Side-chain replacements in a minibinder against a Bacteroidota glycosyltransferase 2-like domain

The starting design was a 72-residue minibinder modelled against a glycosyltransferase 2-like prokaryotic type domain-containing protein from Bacteroidota. All structures and outcomes here were computed by prediction, not measured, and real binding may differ.

Target sequence: MPDFSIVTIVKGRMKQLNNLLISVRASTVLPFDVQIVFMEPQDDWVAPEGLNVHIQILENGVGLPLAAGRNLGFYAAKTQNIIFIDVDCIISPSLFENMLKVLEAKRIISAYPLYLPIVPDSGNYEEIKHLAVPHPSRENIPALQPTDHLQFWSLIFAIQKQGFKSIGGFDDTFKGYGAEDTDFAMKFHQAGAKLIFVRDYVLHQYHDKYDPPLNHFDSIIENARRYRLKWNALPMLRWLKGFEKMDLIQIDPAGVITILKQPTQIQIENCLSSEPY

Starting design: MPEDIKEIFEKYAEKYPYQPLSEEEYQEFLEELKKAAEKNGFTLQELLKEFKKFLDERYDESGYPDSPGPSA

The binder sat on the target in three places. An early loop and parts of its second and third helices gathered around target Pro253, with binder Pro20 reaching toward target Asn232. The third helix also formed salt bridges with the target's Lys241, Glu244 and Lys245. Finally, the C-terminal tail ran past target Trp153 and Trp239 to Arg13, Asp86 and Tyr177. Each variant was built on, and compared with, the running best, initially this design.

1. Asp56→Lys reversed a charge in the binder's third helix, where the aspartate formed a salt bridge with target Lys241 while lying near Glu244. Predicted affinity was lower, and the replacement was dropped. The variant could not be placed confidently on the target. Losing the bridge and setting one lysine beside another probably outweighed any attraction to Glu244.

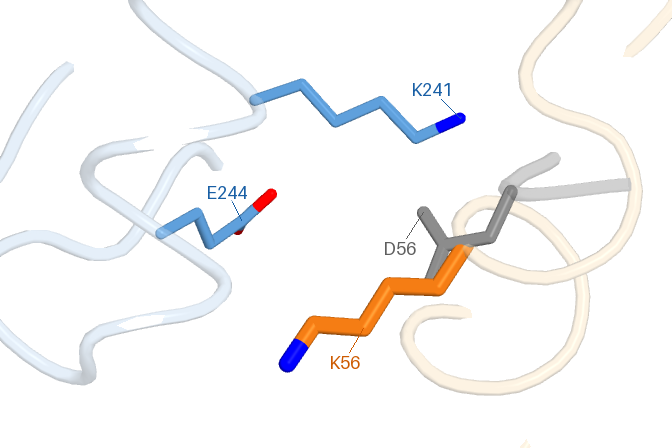
Asp56→Lys beside target Lys241 and Glu244, with the old side chain in gray, the new one in orange and target residues in blue. In every panel, a dashed line is a polar contact in that particular model; a bond that most other predictions lack is treated as absent in the text.

2. Leu21→Pro and Pro70→Ala were made together. Binder Leu21 rested on target Pro253 and shared a backbone hydrogen bond with it; Pro70 lay against target Asp86 and bonded through its backbone to Arg13. The pair was inferior by the score and gave no reliable binding mode. Proline lacks an amide hydrogen and alanine loosens a loop, so either could have been responsible.

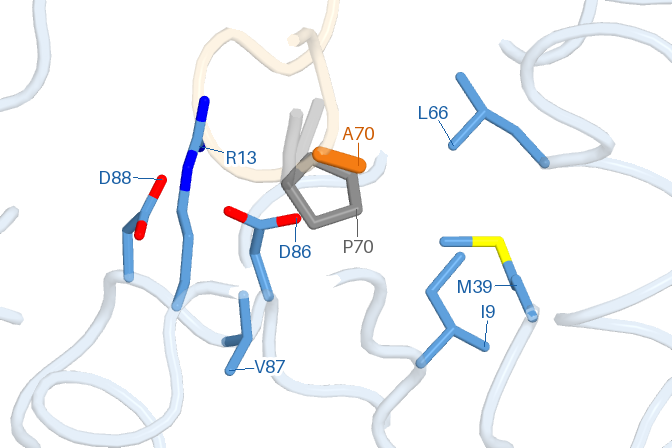
Pro70→Ala among target residues including Arg13, Asp86 and Val87.

3. Lys52→Arg kept the positive charge of a binder residue that paired with target Glu244, close to Lys241. Predicted affinity fell, and the binder's position became uncertain. Charge alone was evidently insufficient; the broader guanidinium group may have fitted poorly between the two target side chains.

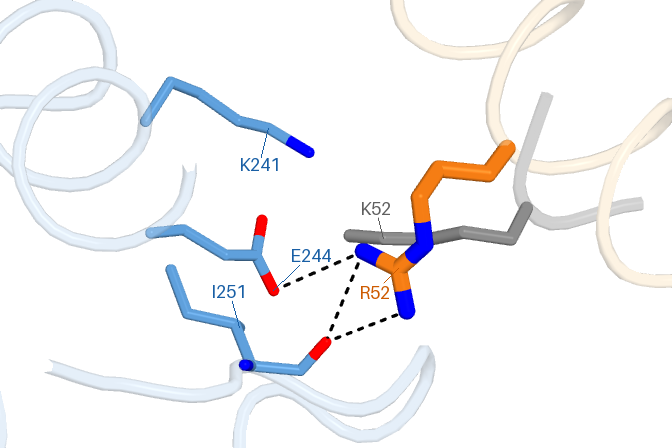
Lys52→Arg with target Lys241, Glu244 and Ile251.

4. Asp56→Leu and Tyr59→Phe removed polar groups from two binder residues facing target Lys241, the first ion-paired with it and the second lying against it. This variant was inferior by the score, with no dependable placement. Loss of the salt bridge was a plausible cause, though the missing hydroxyl could not be assessed separately.

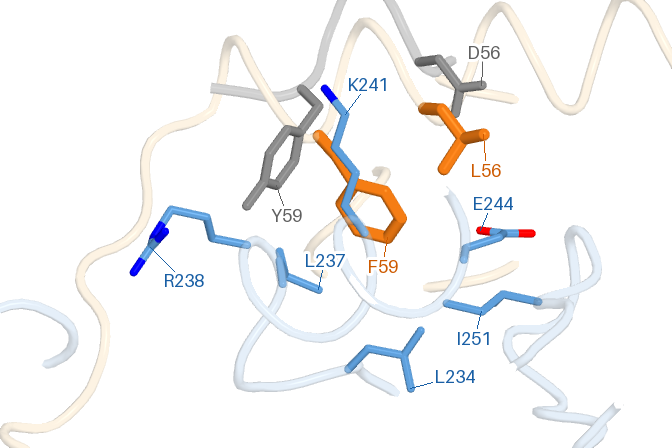
Asp56→Leu and Tyr59→Phe near target Leu237, Arg238, Lys241 and Glu244.

5. Asp56→His put a largely neutral ring in place of the binder's carboxylate partner for target Lys241. The result was lower predicted affinity and an unresolved binding mode, leaving the starting design as the running best. Together with the lysine and leucine variants, this suggested a need for negative charge here.

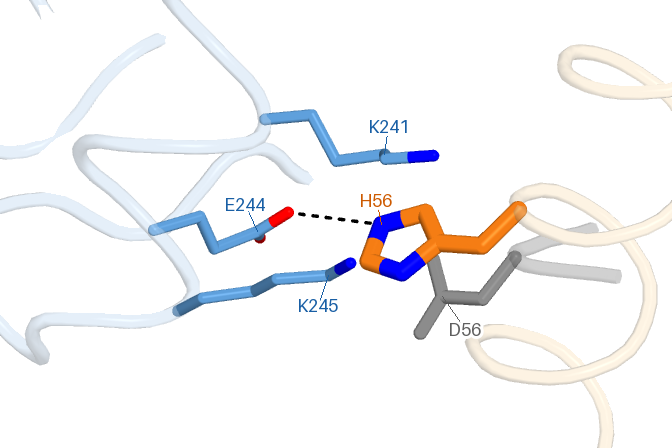
Asp56→His facing target Lys241, Glu244 and Lys245.

6. Phe51→Tyr added a hydroxyl to a ring in the binder's third helix that lay against target Pro253. The variant was superior by the score and became the running best. Tyrosine kept the same contact, while the binder as a whole shifted. Aromatic rings stack well on proline, but no new bond explained the gain, which may have come from the altered seating.

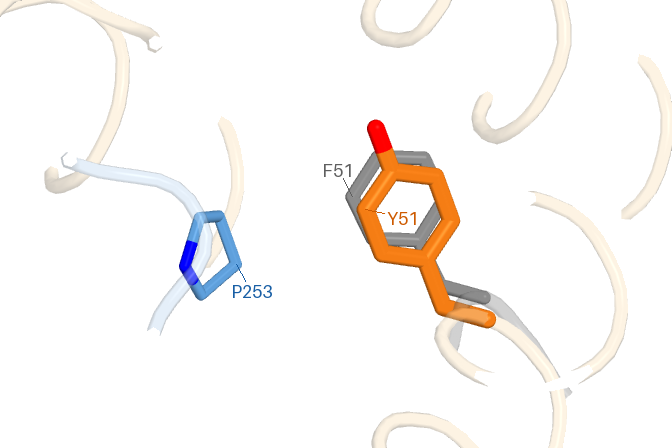
Phe51→Tyr next to target Pro253.

7. Asp66→Ile changed the binder's tail. In the shifted complex, the aspartate formed a salt bridge with target Arg238, hydrogen-bonded to Trp153, Trp239 and the Arg238 backbone, and nestled against Arg238 and Trp239. Predicted affinity was much higher, and the replacement was carried forward. Isoleucine only grazed target His135, Ser137, Arg138 and Trp153, so its contacts did not explain the gain. Possibly the aspartate had been holding the tail in an unfavorable arrangement in this design.

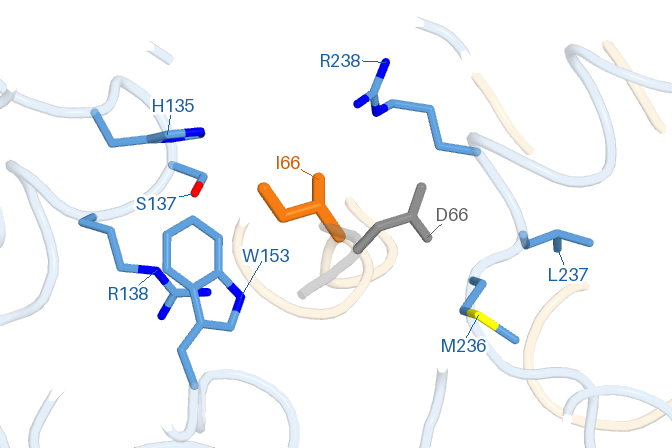
Asp66→Ile with target His135, Ser137, Arg138, Trp153 and Arg238.

8. Leu55→Glu introduced a charge at a position in the binder's third helix that had no consistent contact with the target. Superior by the score, this variant became the running best. The glutamate merely brushed target Pro253, but binder Lys52 now lay against target Glu244. The benefit may have been indirect, since a glutamate one helical turn away could help orient that lysine.

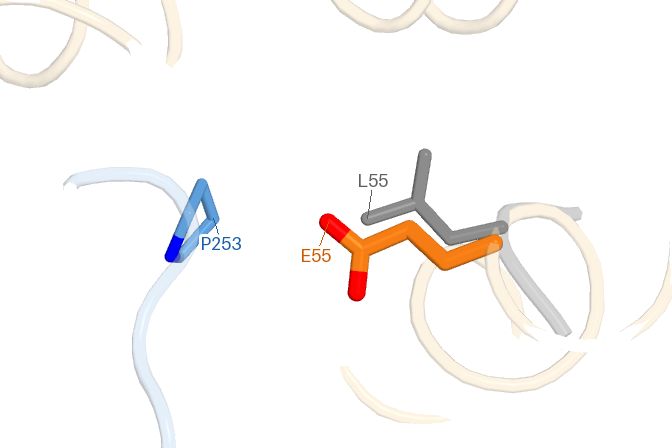
Leu55→Glu near target Pro253.

9. Pro68→Gly removed a ring in the binder's tail that rested against target Met236 and Trp239. Predicted affinity was essentially unchanged, and proline was retained. Glycine gave up those contacts and formed a backbone hydrogen bond to target Thr182, which perhaps compensated for them.

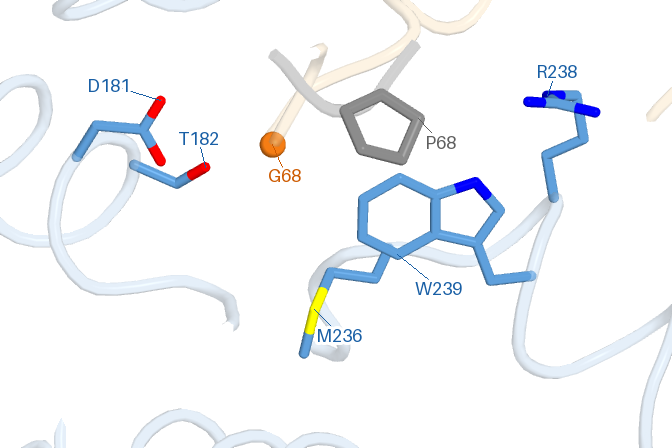
Pro68→Gly with target Asp181, Thr182, Met236 and Trp239.

10. Glu55→Pro and Ser71→Asn altered two binder residues with only light contacts: Glu55 with target Pro253, and Ser71 with target Arg13, Asp86, Asp88, Tyr177 and His207. The pair was far inferior by the score, and no trustworthy complex emerged. Proline probably disrupted the third helix, although the larger asparagine might also have crowded the tail.

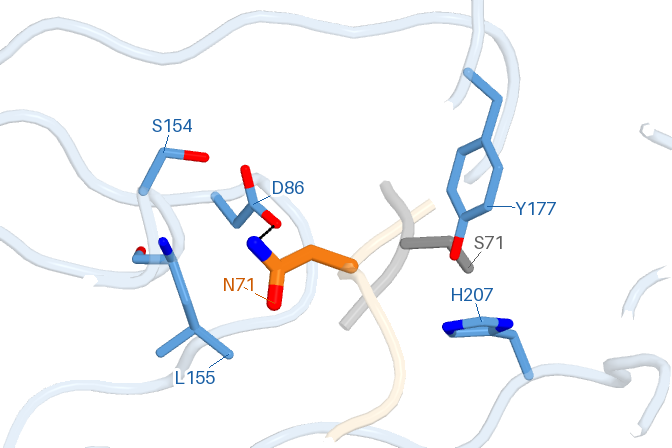
Ser71→Asn near target Asp86, Tyr177 and His207.

11. Pro20→Tyr replaced a binder loop residue that touched target Asn232 and Ala254. By the score the variant was about level with the running best, and it was not adopted. The new residue made two backbone hydrogen bonds to target Asn232 and contacted Ala233, Leu234, Ala254 and Gly255. As the binder shifted, its Tyr18 reached target Leu150 and its Pro68 moved from Trp239 to Asp181, while its Pro70 left Trp153. Gains in the loop may have been offset in the tail.

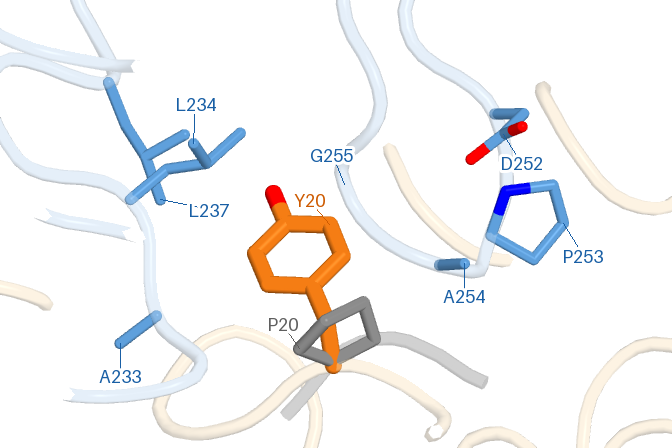
Pro20→Tyr with target Ala233, Leu234, Ala254 and Gly255.

12. Pro68→Val exchanged the binder ring lying against target Met236 and Trp239 for a branched side chain of similar size. There was no clear change in predicted affinity, so proline stayed. Valine made the same contacts. With the glycine result, this suggested that the ring itself was dispensable.

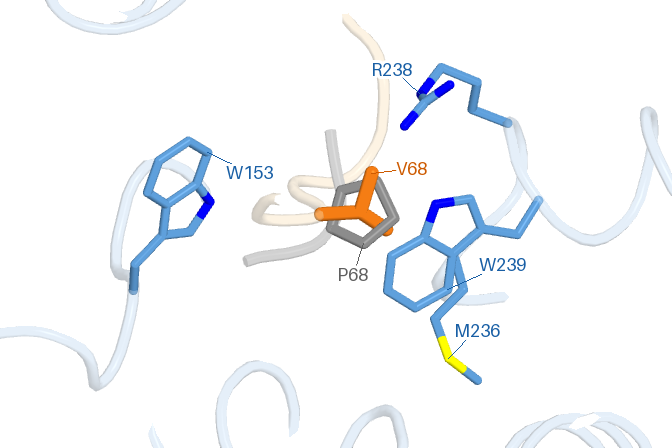
Pro68→Val beside target Met236 and Trp239.

13. Leu21→Met substituted an unbranched chain for the binder leucine that leaned on target Pro253 and bonded to its backbone. Predicted affinity was much lower, and the variant was set aside. Methionine preserved both interactions. Elsewhere, binder Tyr16 lost its hydrogen bond to target Lys241 and binder Lys52 came near that like charge, although binder Tyr18 and Pro20 gained contacts with target Leu237 and Gly255, respectively. Leucine's shape may therefore have helped to seat the surrounding interface.

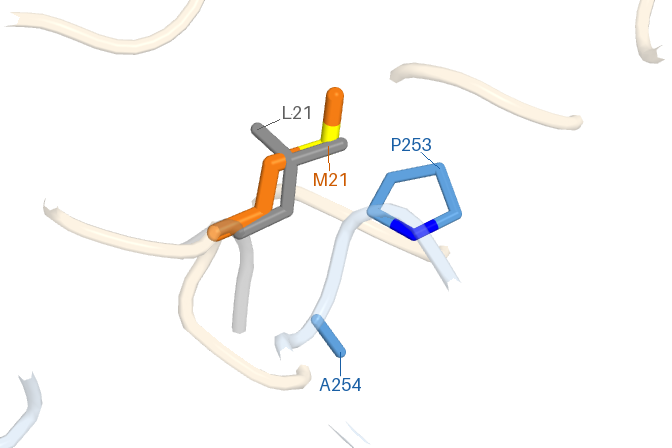
Leu21→Met with target Pro253 and Ala254.

14. Leu21→Asn and Ala72→Gly changed the binder leucine anchored at target Pro253 and the terminal alanine, whose backbone bonded to target Arg13. The variant proved far inferior by the score and had no well-defined position on the target. A polar amide would be a poor substitute for leucine against proline, and every variant lacking Leu21 had fared worse, but the glycine's share was unknown.

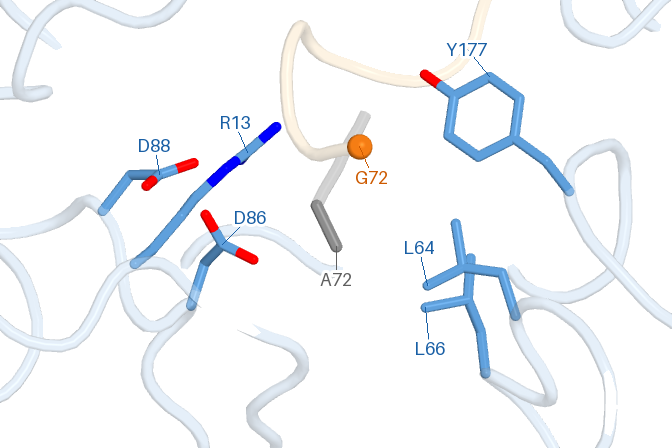
Ala72→Gly near target Arg13, Asp86 and Tyr177.

15. Pro20→Val was combined with Ile66→Asp, a return to the original residue. Binder Pro20 touched target Asn232 and Ala254, whereas Ile66 by now had no persistent target contact. Predicted affinity was higher, and both replacements were kept. Val20 made two backbone hydrogen bonds to target Asn232 and fitted against Asn232, Ala233, Leu234, Ala254 and Gly255. Asp66 lay along target Leu237 and Arg238 and bonded to their backbones, without its earlier salt bridge. Binder Tyr18 and Pro65 gained contacts with target Leu150 and Gln151, respectively. Neither replacement could be credited alone: tyrosine at position 20 had made the same hydrogen bonds without benefit, and removing Asp66 had previously helped, which suggested that its effect depended on context.

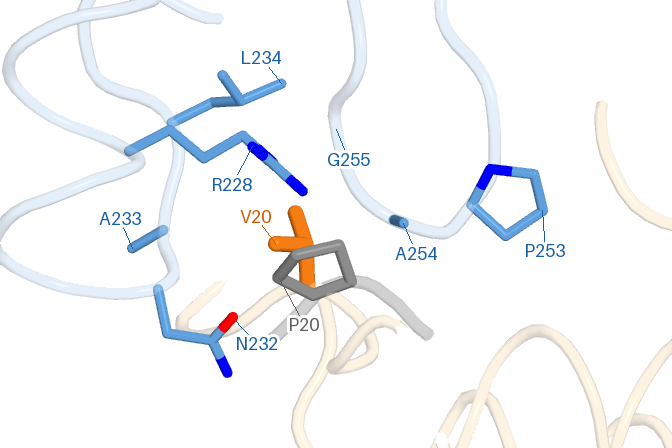
Pro20→Val among target Asn232, Ala233, Leu234, Ala254 and Gly255.

This variant was the best overall. It differed from the start by Pro20→Val, Phe51→Tyr and Leu55→Glu, was far superior to it by the score, and had a confidently predicted interface.

Final design: MPEDIKEIFEKYAEKYPYQVLSEEEYQEFLEELKKAAEKNGFTLQELLKEYKKFEDERYDESGYPDSPGPSA

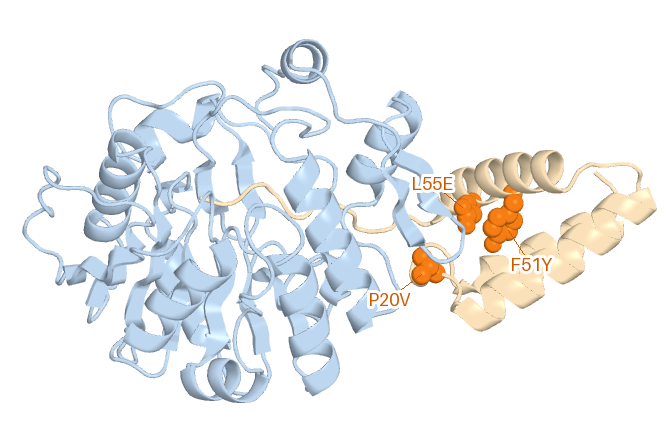
The whole final complex, with the target in pale blue, the binder in pale orange and the side chains that differ from the start as orange spheres.

The predictions favored a binder that enclosed target Pro253 with leucine at position 21 and aromatic rings at 26, 29 and 51, where tyrosine was preferred to phenylalanine. Next door, valine at 20 bonded through its backbone to target Asn232, though it was tested only alongside Asp66. The target's charged helix called for complementary partners, with binder Asp56 opposite Lys241 and binder Lys52 opposite Glu244, while glutamate was preferred to leucine at nearby position 55. Binder tyrosines 16, 18, 59 and 64 together covered target Leu150, Leu237 and Lys241, but were not varied individually.

In the binder's tail, position 68 accepted proline, valine or glycine, and the preference at 66 appeared to depend on the rest of the design. The predictions argued against replacing Leu21, even with methionine, against removing the negative charge at 56, and against arginine at 52. Proline within the third helix and changes to the last three tail residues were also disfavored, though only in paired replacements.